# Designing a nanobody against a bacterial ferredoxin

Target, a bacterial ferredoxin: MTEPIYQKHVFICVNVREGKISCKGMELVEEMKRILNEKGIGKEIRVNKSGCLGQCALGPMIVVYPEGIWYSKVSIKDIEVIVNEHLIGGHPVERLRIR

Starting nanobody, numbered sequentially along the chain: DVQLVESGGGLVQAGGSLRVSCAASGRTFLVNVMGWFRQAPGKEREFVAAIIVVTGTTYYADSVKGRFTISRDSAKNTVYLQMNSLKPEDTAVYYCAAAKFLNNIERGPPSKYVYWGQGTQVTVSS

Backbone model:
């Protein structure tokens, strides 16, 4: 069939304990978008803000589709690693992975 | 756009070594993966090796593991394929290719590589 609009989707939880948007989660979104654009793949890989992903105690959470890879306790420094190793290189970052 | 130029092909005796190189120019920020494919007469183009530009992570086809080494000179936007212990079966046109990223399930079928060089002939005689 036709190619998908995006080849990968990244969902980053921006939820806060009280349901408000977290500034820390938003920094992860912005950093990943910045790096993807710098690498010229921002049109192929979509970074999405997400509400609760059901695992708030393990936050900040990132989920990557279509693979269904779940990352927990992600810090700003981990974003570049996820982009380079997983999103570009095809190998999930196992130290952060919970599924 | 992105241009890839191979060099270094030639004739070599079996058991010998040869190094081919591929220089990238143009909008090289789009090049996150560089690799080598080869095509022998009457056969389909097959994957040989790839390197992830930023991390330096390398991948090899089983048929060349232990004999071939892919490397990169970031200052020159150039990748090299060092081919040792060459066999007549390694005779092919070697193509440099570049991609924006790899699928995590596959090493990148040829269709994932958007930029291609013109190829360089490697001939291994017995």
């Amino acid at each position: 069939m036709t190619e998908p609009i995006y080849q990968k989707h990244v969902f980053i939880c921006v939820n806060v304990r009280e349901g408000k948007i977290s500034c820390k989660g938003m920094e992860l979104v912005e950093e990943m978008k910045r790096i993807l654009n710098e690498k010229g793949i921002g049109k192929e890989i979509r970074v999405n803000k997400s509400g609760c992903l059901g695992q708030c105690a393990l936050g900040p959470m990132i989920v990557v589709y279509p693979e269904g890879i779940w990352y927990s306790k992600v810090s700003i420094k981990d974003i570049e690693v996820i982009v380079n190793e997983h999103l570009i290189g095809g190998h999930p970052v196992e130290r952060l992975r919970i599924r | 756009d992105v241009q890839l130029v191979e060099s270094g092909g030639g004739l070599v005796q079996a058991g010998g070594s040869l190094r081919v190189s591929c220089a990238a120019s143009g909008r090289t920020f789009l090049v996150n993966v560089m690799g080598w494919f080869r095509q022998a007469p009457g056969k389909e183009r097959e994957f040989v090796a790839a390197i992830i530009v930023v991390t330096g992570t390398t991948y090899y086809a089983d048929s060349v593991k232990g004999r071939f080494t892919i490397s990169r000179d970031s200052a020159k936007n150039t990748v090299y394929l060092q081919m040792n212990s060459l066999k007549p079966e390694d005779t092919a046109v070697y193509y440099c290719a570049a991609a924006k990223f790899l699928n995590n399930i596959e090493r990148g079928p040829p269709s994932k590589y958007v930029y291609w060089g013109q190829g360089t002939q490697v001939t291994v005689s017995s």

All structures and effects described here come from computational prediction and may not reflect real binding.

## 1. p.Asn32Gly

The p.Asn32Gly mutant is compared with the starting design, our first reference, and its predicted binding is worse. Glycine removes an amide side chain from CDR1 and makes the backbone more flexible. Neither nanobody docks convincingly, so no particular contact explains the loss.

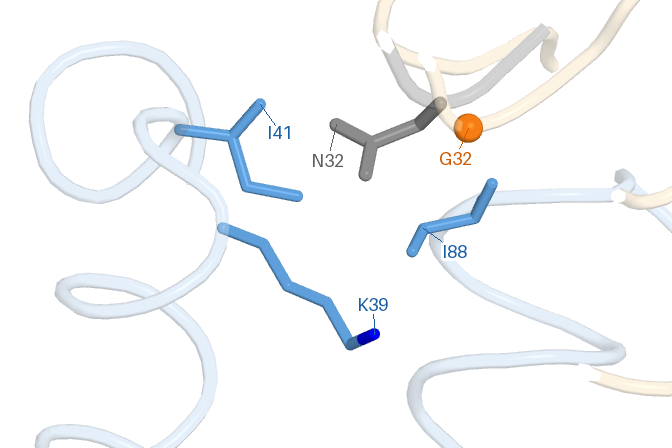
The p.Asn32Gly site with target Lys39, Ile41 and Ile88, showing the old side chain in gray, the new residue in orange and target residues in blue. Here and below, any dashes link polar atoms that lie close in one sampled model; some don't hold up in repeat predictions, and the text doesn't count them.

## 2. p.Leu30Tyr, p.Phe101Trp and p.Asn104Gln

Following these replacements, the modelled complex is less stable. All three enlarge a side chain, one in CDR1 and two in CDR3. The binder's placement stays uncertain, and their effects cannot be separated.

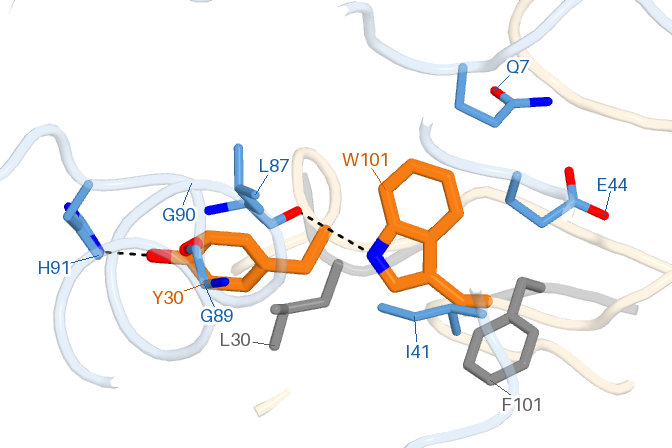
Replacements p.Phe101Trp and p.Leu30Tyr, with the old binder laid onto the new pose and target residues including Gln7, Ile41, Glu44 and His91.

## 3. p.Tyr59Arg

Introducing p.Tyr59Arg weakens predicted binding. An aromatic ring in CDR2 gives way to a flexible, positively charged chain, but there are no dependable contacts to compare.

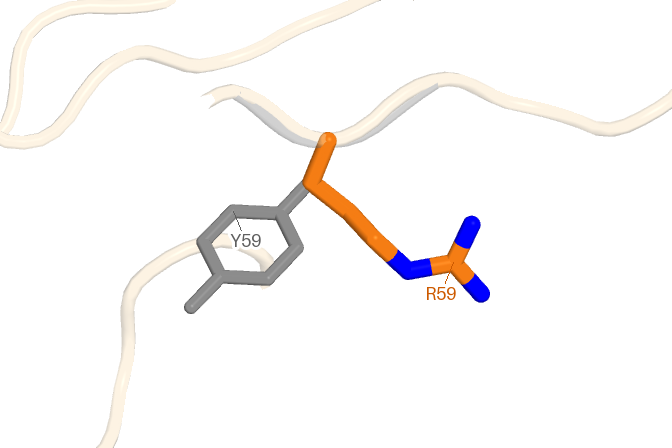
The p.Tyr59Arg site, with the old binder laid onto the new pose and no target residue close enough to draw.

## 4. p.Ile52Glu

Adding p.Ile52Glu should make binding weaker. It puts a negative charge at a hydrophobic CDR2 position. Burying a charge is generally costly, although neither model is reliable enough to show that happening here.

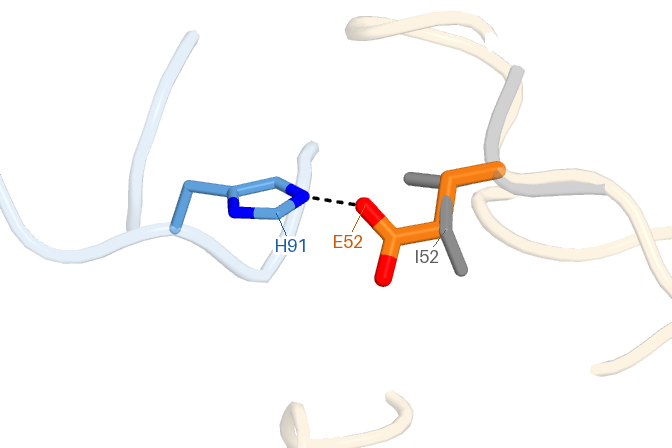
Replacement p.Ile52Glu near target His91, with the old binder laid onto the new pose.

## 5. p.Asn32Asp, p.Asn104Leu and p.Arg107Asn

Against the reference, this mutant is predicted to bind worse. CDR1 gains an acid, while CDR3 loses a positive charge and trades an amide for a hydrocarbon. The docking remains unresolved, leaving the cause open.

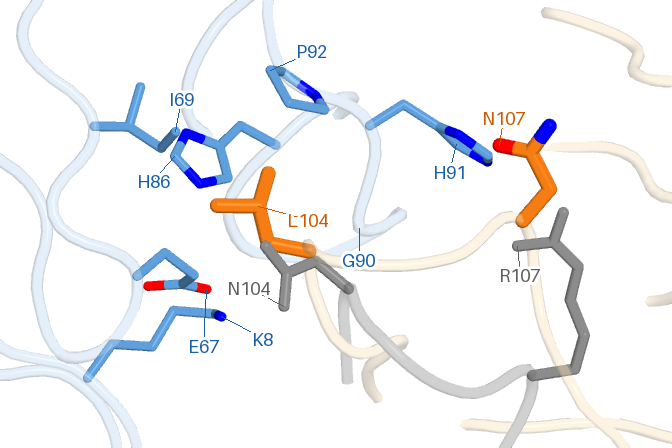
Replacements p.Asn104Leu and p.Arg107Asn, with target residues including Glu67, His86, Gly90 and His91.

## 6. p.Leu102Asp

With p.Leu102Asp, the computed complex is less stable. A hydrophobic CDR3 side chain becomes short and acidic. Neither version has a trustworthy position on the target, so the starting design remains the reference without contacts to explain why.

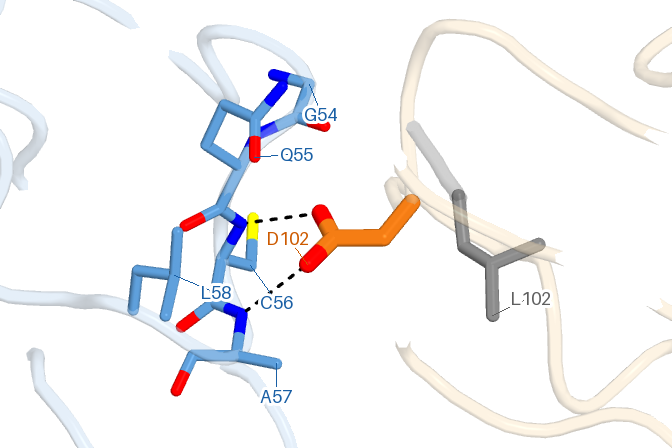
Replacement p.Leu102Asp with target Gly54 through Leu58, the old binder laid onto the new pose.

## 7. p.Phe29Ser, p.Leu30Ile and p.Lys112Glu

Together, these replacements strengthen predicted binding, and all three enter the reference. The nanobody now adopts a defined pose. In CDR1, Ser29 grazes target Lys39, and Ile30 lightly touches target Lys39 and Gly40. Glu112 in CDR3 makes no consistent contact.

Such light contacts hardly explain the gain. Removing a bulky ring, or changing loop shape or overall charge, may help the binder settle, but no single replacement can take the credit.

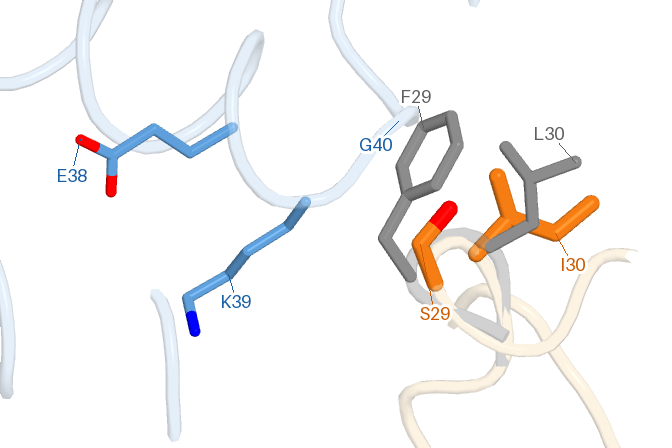
Replacements p.Phe29Ser and p.Leu30Ile beside target Glu38, Lys39 and Gly40.

## 8. p.Lys100Val

The p.Lys100Val replacement is expected to make binding much weaker. In the reference, Lys100 of CDR3 forms a salt bridge with target Glu44, hydrogen-bonds to the backbone of target Gly40 and lies against target Ile41. The mutant loses its defined pose.

Lysine's long hydrocarbon stem and charged tip suit this mixed patch of target loop. Valine keeps the hydrophobic character but lacks the reach and charge, which probably accounts for the loss.

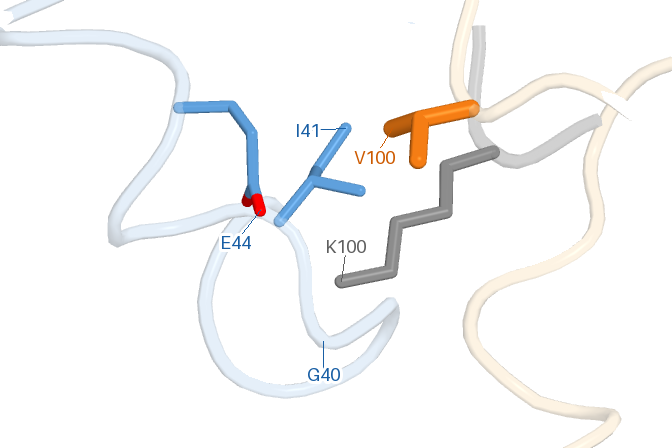
Replacement p.Lys100Val with target Gly40, Ile41 and Glu44.

## 9. p.Val54Gly

Set against the reference, p.Val54Gly is predicted to bind far better, and it is carried forward. Position 54 in CDR2 only brushes target Lys39 and Asn84, before and after. The differences lie elsewhere: binder Ile52 now packs against target Asn84 and Glu85, and binder Thr55 hydrogen-bonds to that glutamate. Binder Phe101 loses its packing with target Ile45.

Glycine's small size or backbone freedom probably lets CDR2 settle against the target helix. A residue can thus matter through what it allows its neighbours to do.

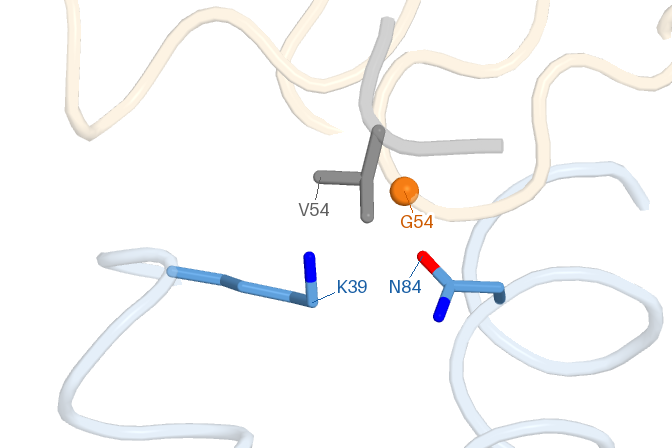
Replacement p.Val54Gly near target Lys39 and Asn84.

## 10. p.Ile30Ser, p.Tyr59Lys and p.Ile105Arg

After these replacements, the predicted complex is far less stable. In the reference, binder Ile30 grazes target Lys39 and Gly40, while binder Tyr59 hydrogen-bonds to target Glu85 and rests against target His91. Binder Ile105 packs against target Gly89 and shares a backbone hydrogen bond with it.

The mutant cannot be placed reliably. Swapping two packing side chains for flexible, charged ones is a plausible cause, but the three effects are entangled.

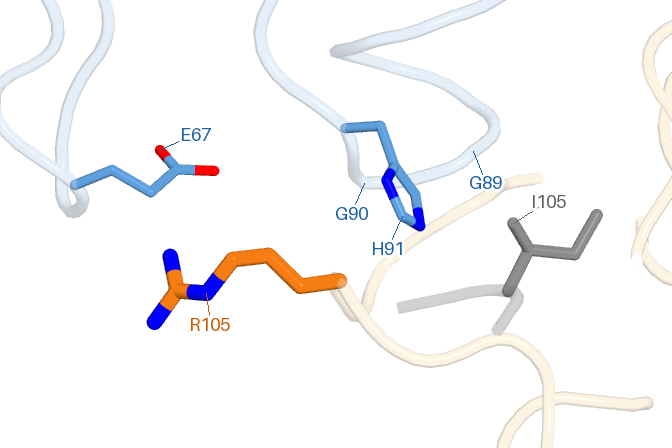
Replacement p.Ile105Arg with target Glu67, Gly89, Gly90 and His91, the mutant laid onto the earlier design's pose.

## 11. p.Gly54Leu

Placing p.Gly54Leu in the binder greatly weakens modelled binding. Gly54 just touches target Lys39 and Asn84, whereas leucine leaves no convincing pose. Both valine and leucine fare much worse than glycine, suggesting that this part of CDR2 has little room or needs a backbone shape that glycine adopts easily.

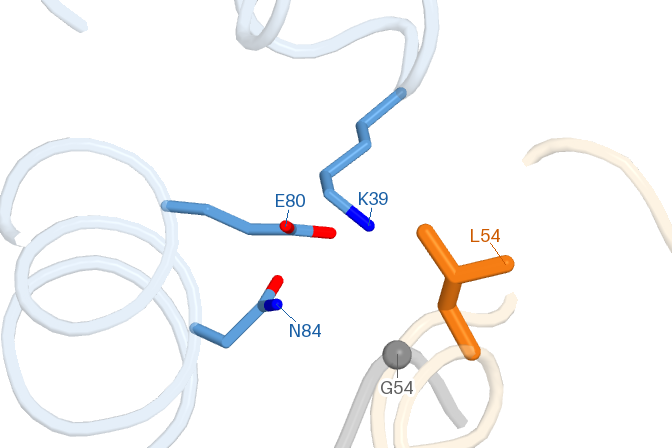
Replacement p.Gly54Leu with target Lys39, Glu80 and Asn84.

## 12. p.Asn104Phe

Adding p.Asn104Phe should make binding much weaker. Asn104 in CDR3 hydrogen-bonds to target His91, while phenylalanine merely skims target Gly90. Binder Ile52, Thr55 and Thr57 also lose their contacts with target Glu85. New packing of binder Ile52 on target Gly89, and binder Phe101 on target Lys8, does not compensate.

The ring cannot replace the amide's hydrogen bonding and seems to shift the whole binder. Glutamine and leucine here also appeared in poorer mutants, though only alongside other replacements.

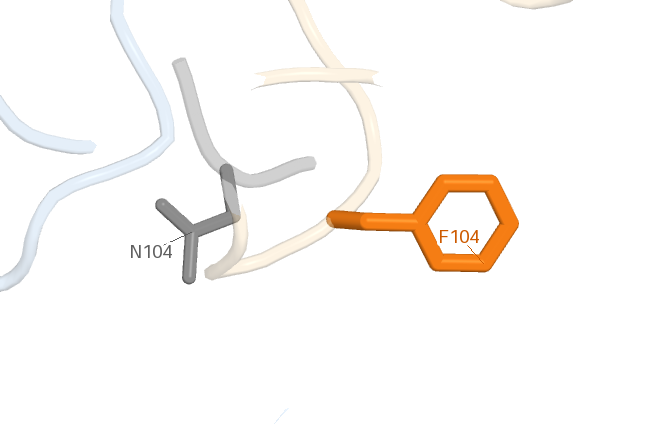
The p.Asn104Phe site, with the old binder laid onto the new pose and no target residue close enough to draw.

## 13. p.Ile52Thr, p.Leu102Phe and p.Asn104Asp

This mutant's predicted binding is far worse than the reference's. All three positions have roles: binder Ile52 packs against target Asn84 and Glu85, binder Leu102 makes a backbone hydrogen bond with the backbone of target Ile88, and binder Asn104 bonds to target His91.

No dependable pose survives. Reduced packing, added bulk or the new charge could each contribute, and this mutant cannot distinguish them.

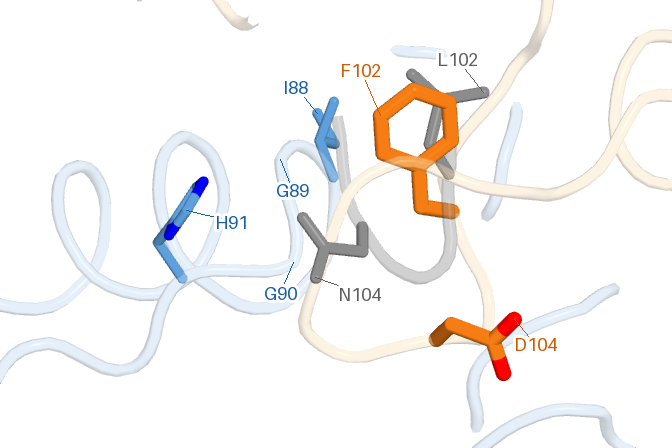
Replacements p.Leu102Phe and p.Asn104Asp with target Ile88, Gly89, Gly90 and His91.

## 14. p.Ile52Tyr, p.Tyr59Trp and p.Glu106Phe

Following these replacements, the modelled complex is much less stable. In the reference, binder Ile52 sits against target Asn84 and Glu85. Binder Tyr59 and Glu106 both pack against target His91, with the tyrosine also bonding to target Glu85.

With three larger aromatic side chains, the docking becomes uncertain. They may overcrowd the surface, although none is tested alone.

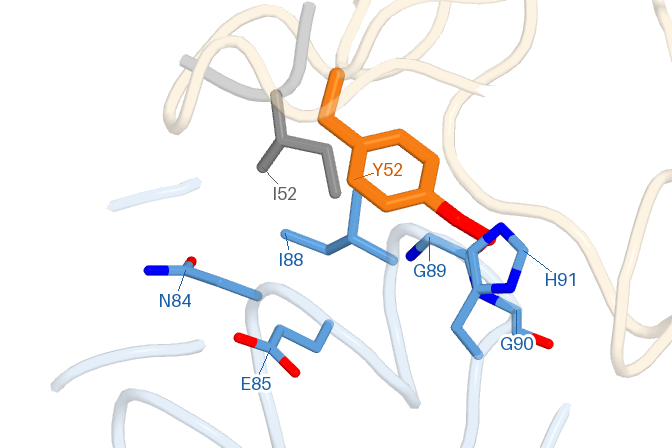
Replacement p.Ile52Tyr with target Asn84, Glu85 and Ile88 through His91.

## 15. p.Ser29Lys

The p.Ser29Lys replacement leaves predicted binding about the same, so the reference keeps serine. Ser29 in CDR1 brushes target Glu38 and Lys39, and lysine extends this light touch to target Asn37 without forming a salt bridge. Elsewhere, binder Thr55 gains packing against target Glu85, while binder Tyr59 loses its hydrogen bond to it.

Position 29 appears to lie at the rim, where either polar side chain can remain in water.

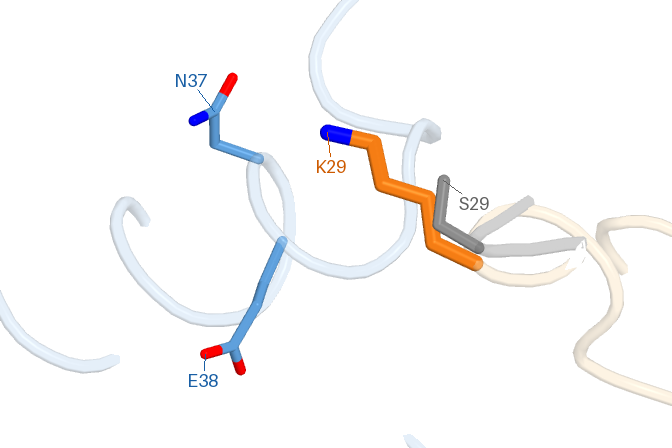
Replacement p.Ser29Lys beside target Asn37 and Glu38.

## 16. p.Thr55Ser

Adding p.Thr55Ser is expected to tighten binding, and this mutant becomes the reference. Like threonine, Ser55 in CDR2 packs against target Asn84 and hydrogen-bonds to target Glu85. Binder Tyr59 loses its bond to that glutamate, which therefore seems dispensable.

The contacts do not explain the gain. Serine keeps the hydroxyl while shedding a methyl group, which may ease the loop's fit against the helix.

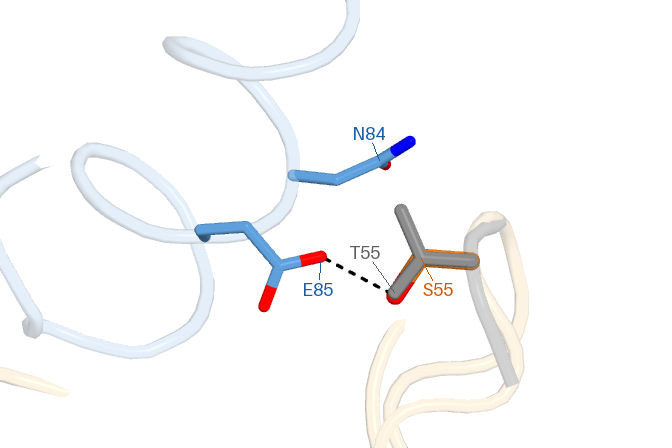
Replacement p.Thr55Ser with target Asn84 and Glu85.

## 17. p.Ile52Thr

Compared with the reference, p.Ile52Thr on its own is predicted to bind far worse. Ile52 in CDR2 packs against target Asn84 and Glu85, but threonine only grazes the asparagine. Binder Ser55 loses its packing on target Asn84, and both Ser55 and Thr57 lose their hydrogen bonds to target Glu85. Binder Phe101 gains contact with target Lys8.

Isoleucine's size and hydrophobic shape probably seat the loop so that its hydroxyls reach the glutamate. This also fits the poorer results with glutamate and, in combination, tyrosine at position 52.

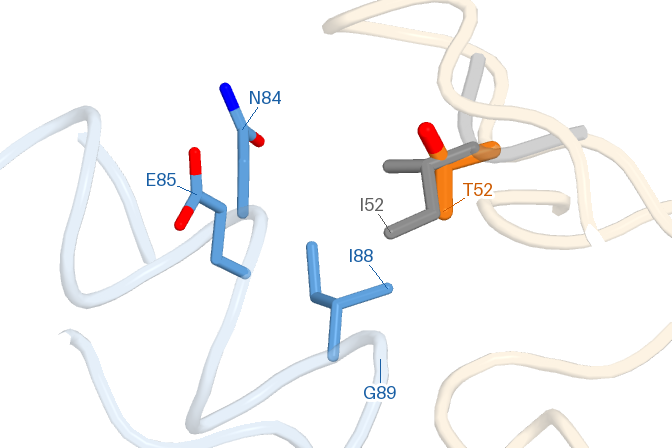
Replacement p.Ile52Thr with target Asn84, Glu85, Ile88 and Gly89.

## 18. p.Asn32Pro

With p.Asn32Pro, the computed complex is far less stable. Asn32 in CDR1 hydrogen-bonds to the backbone of target Lys39 and packs against target Lys39 and Ile88. The proline mutant has no reliable pose.

Proline cannot donate a hydrogen bond, and it constrains the backbone. Since flexible glycine also did worse in the starting design, losing the asparagine side chain probably matters beyond any stiffening.

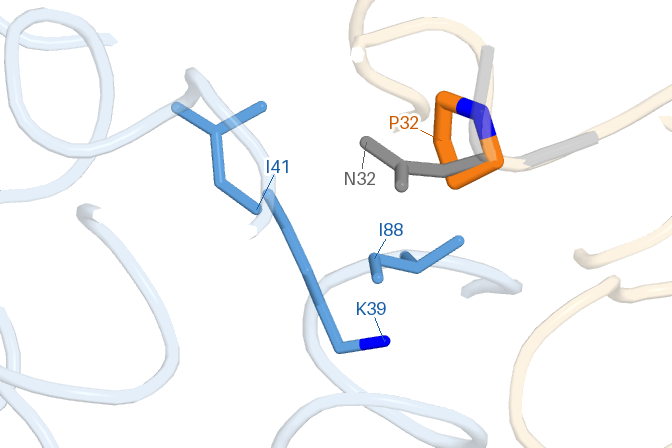
Replacement p.Asn32Pro with target Lys39, Ile41 and Ile88, the mutant laid onto the earlier design's pose.

## What this target wants from a binder

The best design is mutant 16, which carries p.Phe29Ser, p.Leu30Ile, p.Val54Gly, p.Thr55Ser and p.Lys112Glu. It has a confidently modelled interface and is predicted to bind far better than the starting nanobody.

Its sequence: DVQLVESGGGLVQAGGSLRVSCAASGRTSIVNVMGWFRQAPGKEREFVAAIIVGSGTTYYADSVKGRFTISRDSAKNTVYLQMNSLKPEDTAVYYCAAAKFLNNIERGPPSEYVYWGQGTQVTVSS

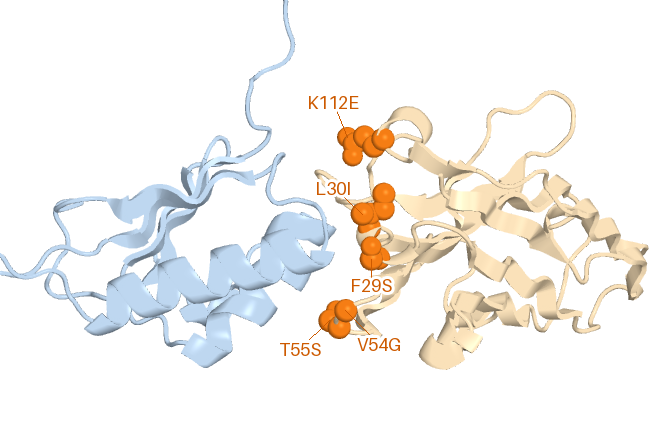
The whole final complex, with the target in pale blue, the binder in pale orange and side chains that differ from the start as orange spheres.

Against the target's helical Asn84 and Glu85, the predictions favor a compact CDR2. Ile52 supplies hydrophobic packing, Gly54 appears to let the loop fit, and Ser55 and Thr57 offer hydroxyls to the glutamate.

Around target Lys39 through Glu44, they favor a small amide at binder position 32 and a long, positive side chain at position 100. Beside them, the aromatic binder Phe101 packs against target Gln7, Ile41, Glu44 and Ile88.

Along target Ile88 through His91, the modelled interface uses backbone hydrogen bonds from binder Leu102 and Ile105, a polar Asn104, and packing of binder Tyr59 and Glu106 against the histidine. Support for the exact side chains at 101, 102, 105 and 106 is weaker, since none is changed alone in a well-docked reference.

Binder position 29 tolerates serine or lysine. Elsewhere, the predictions argue against valine or leucine at 54, threonine or glutamate at 52, glycine or proline at 32 and arginine at 59, and against hydrophobic replacements that remove the polar contacts of Lys100 or Asn104.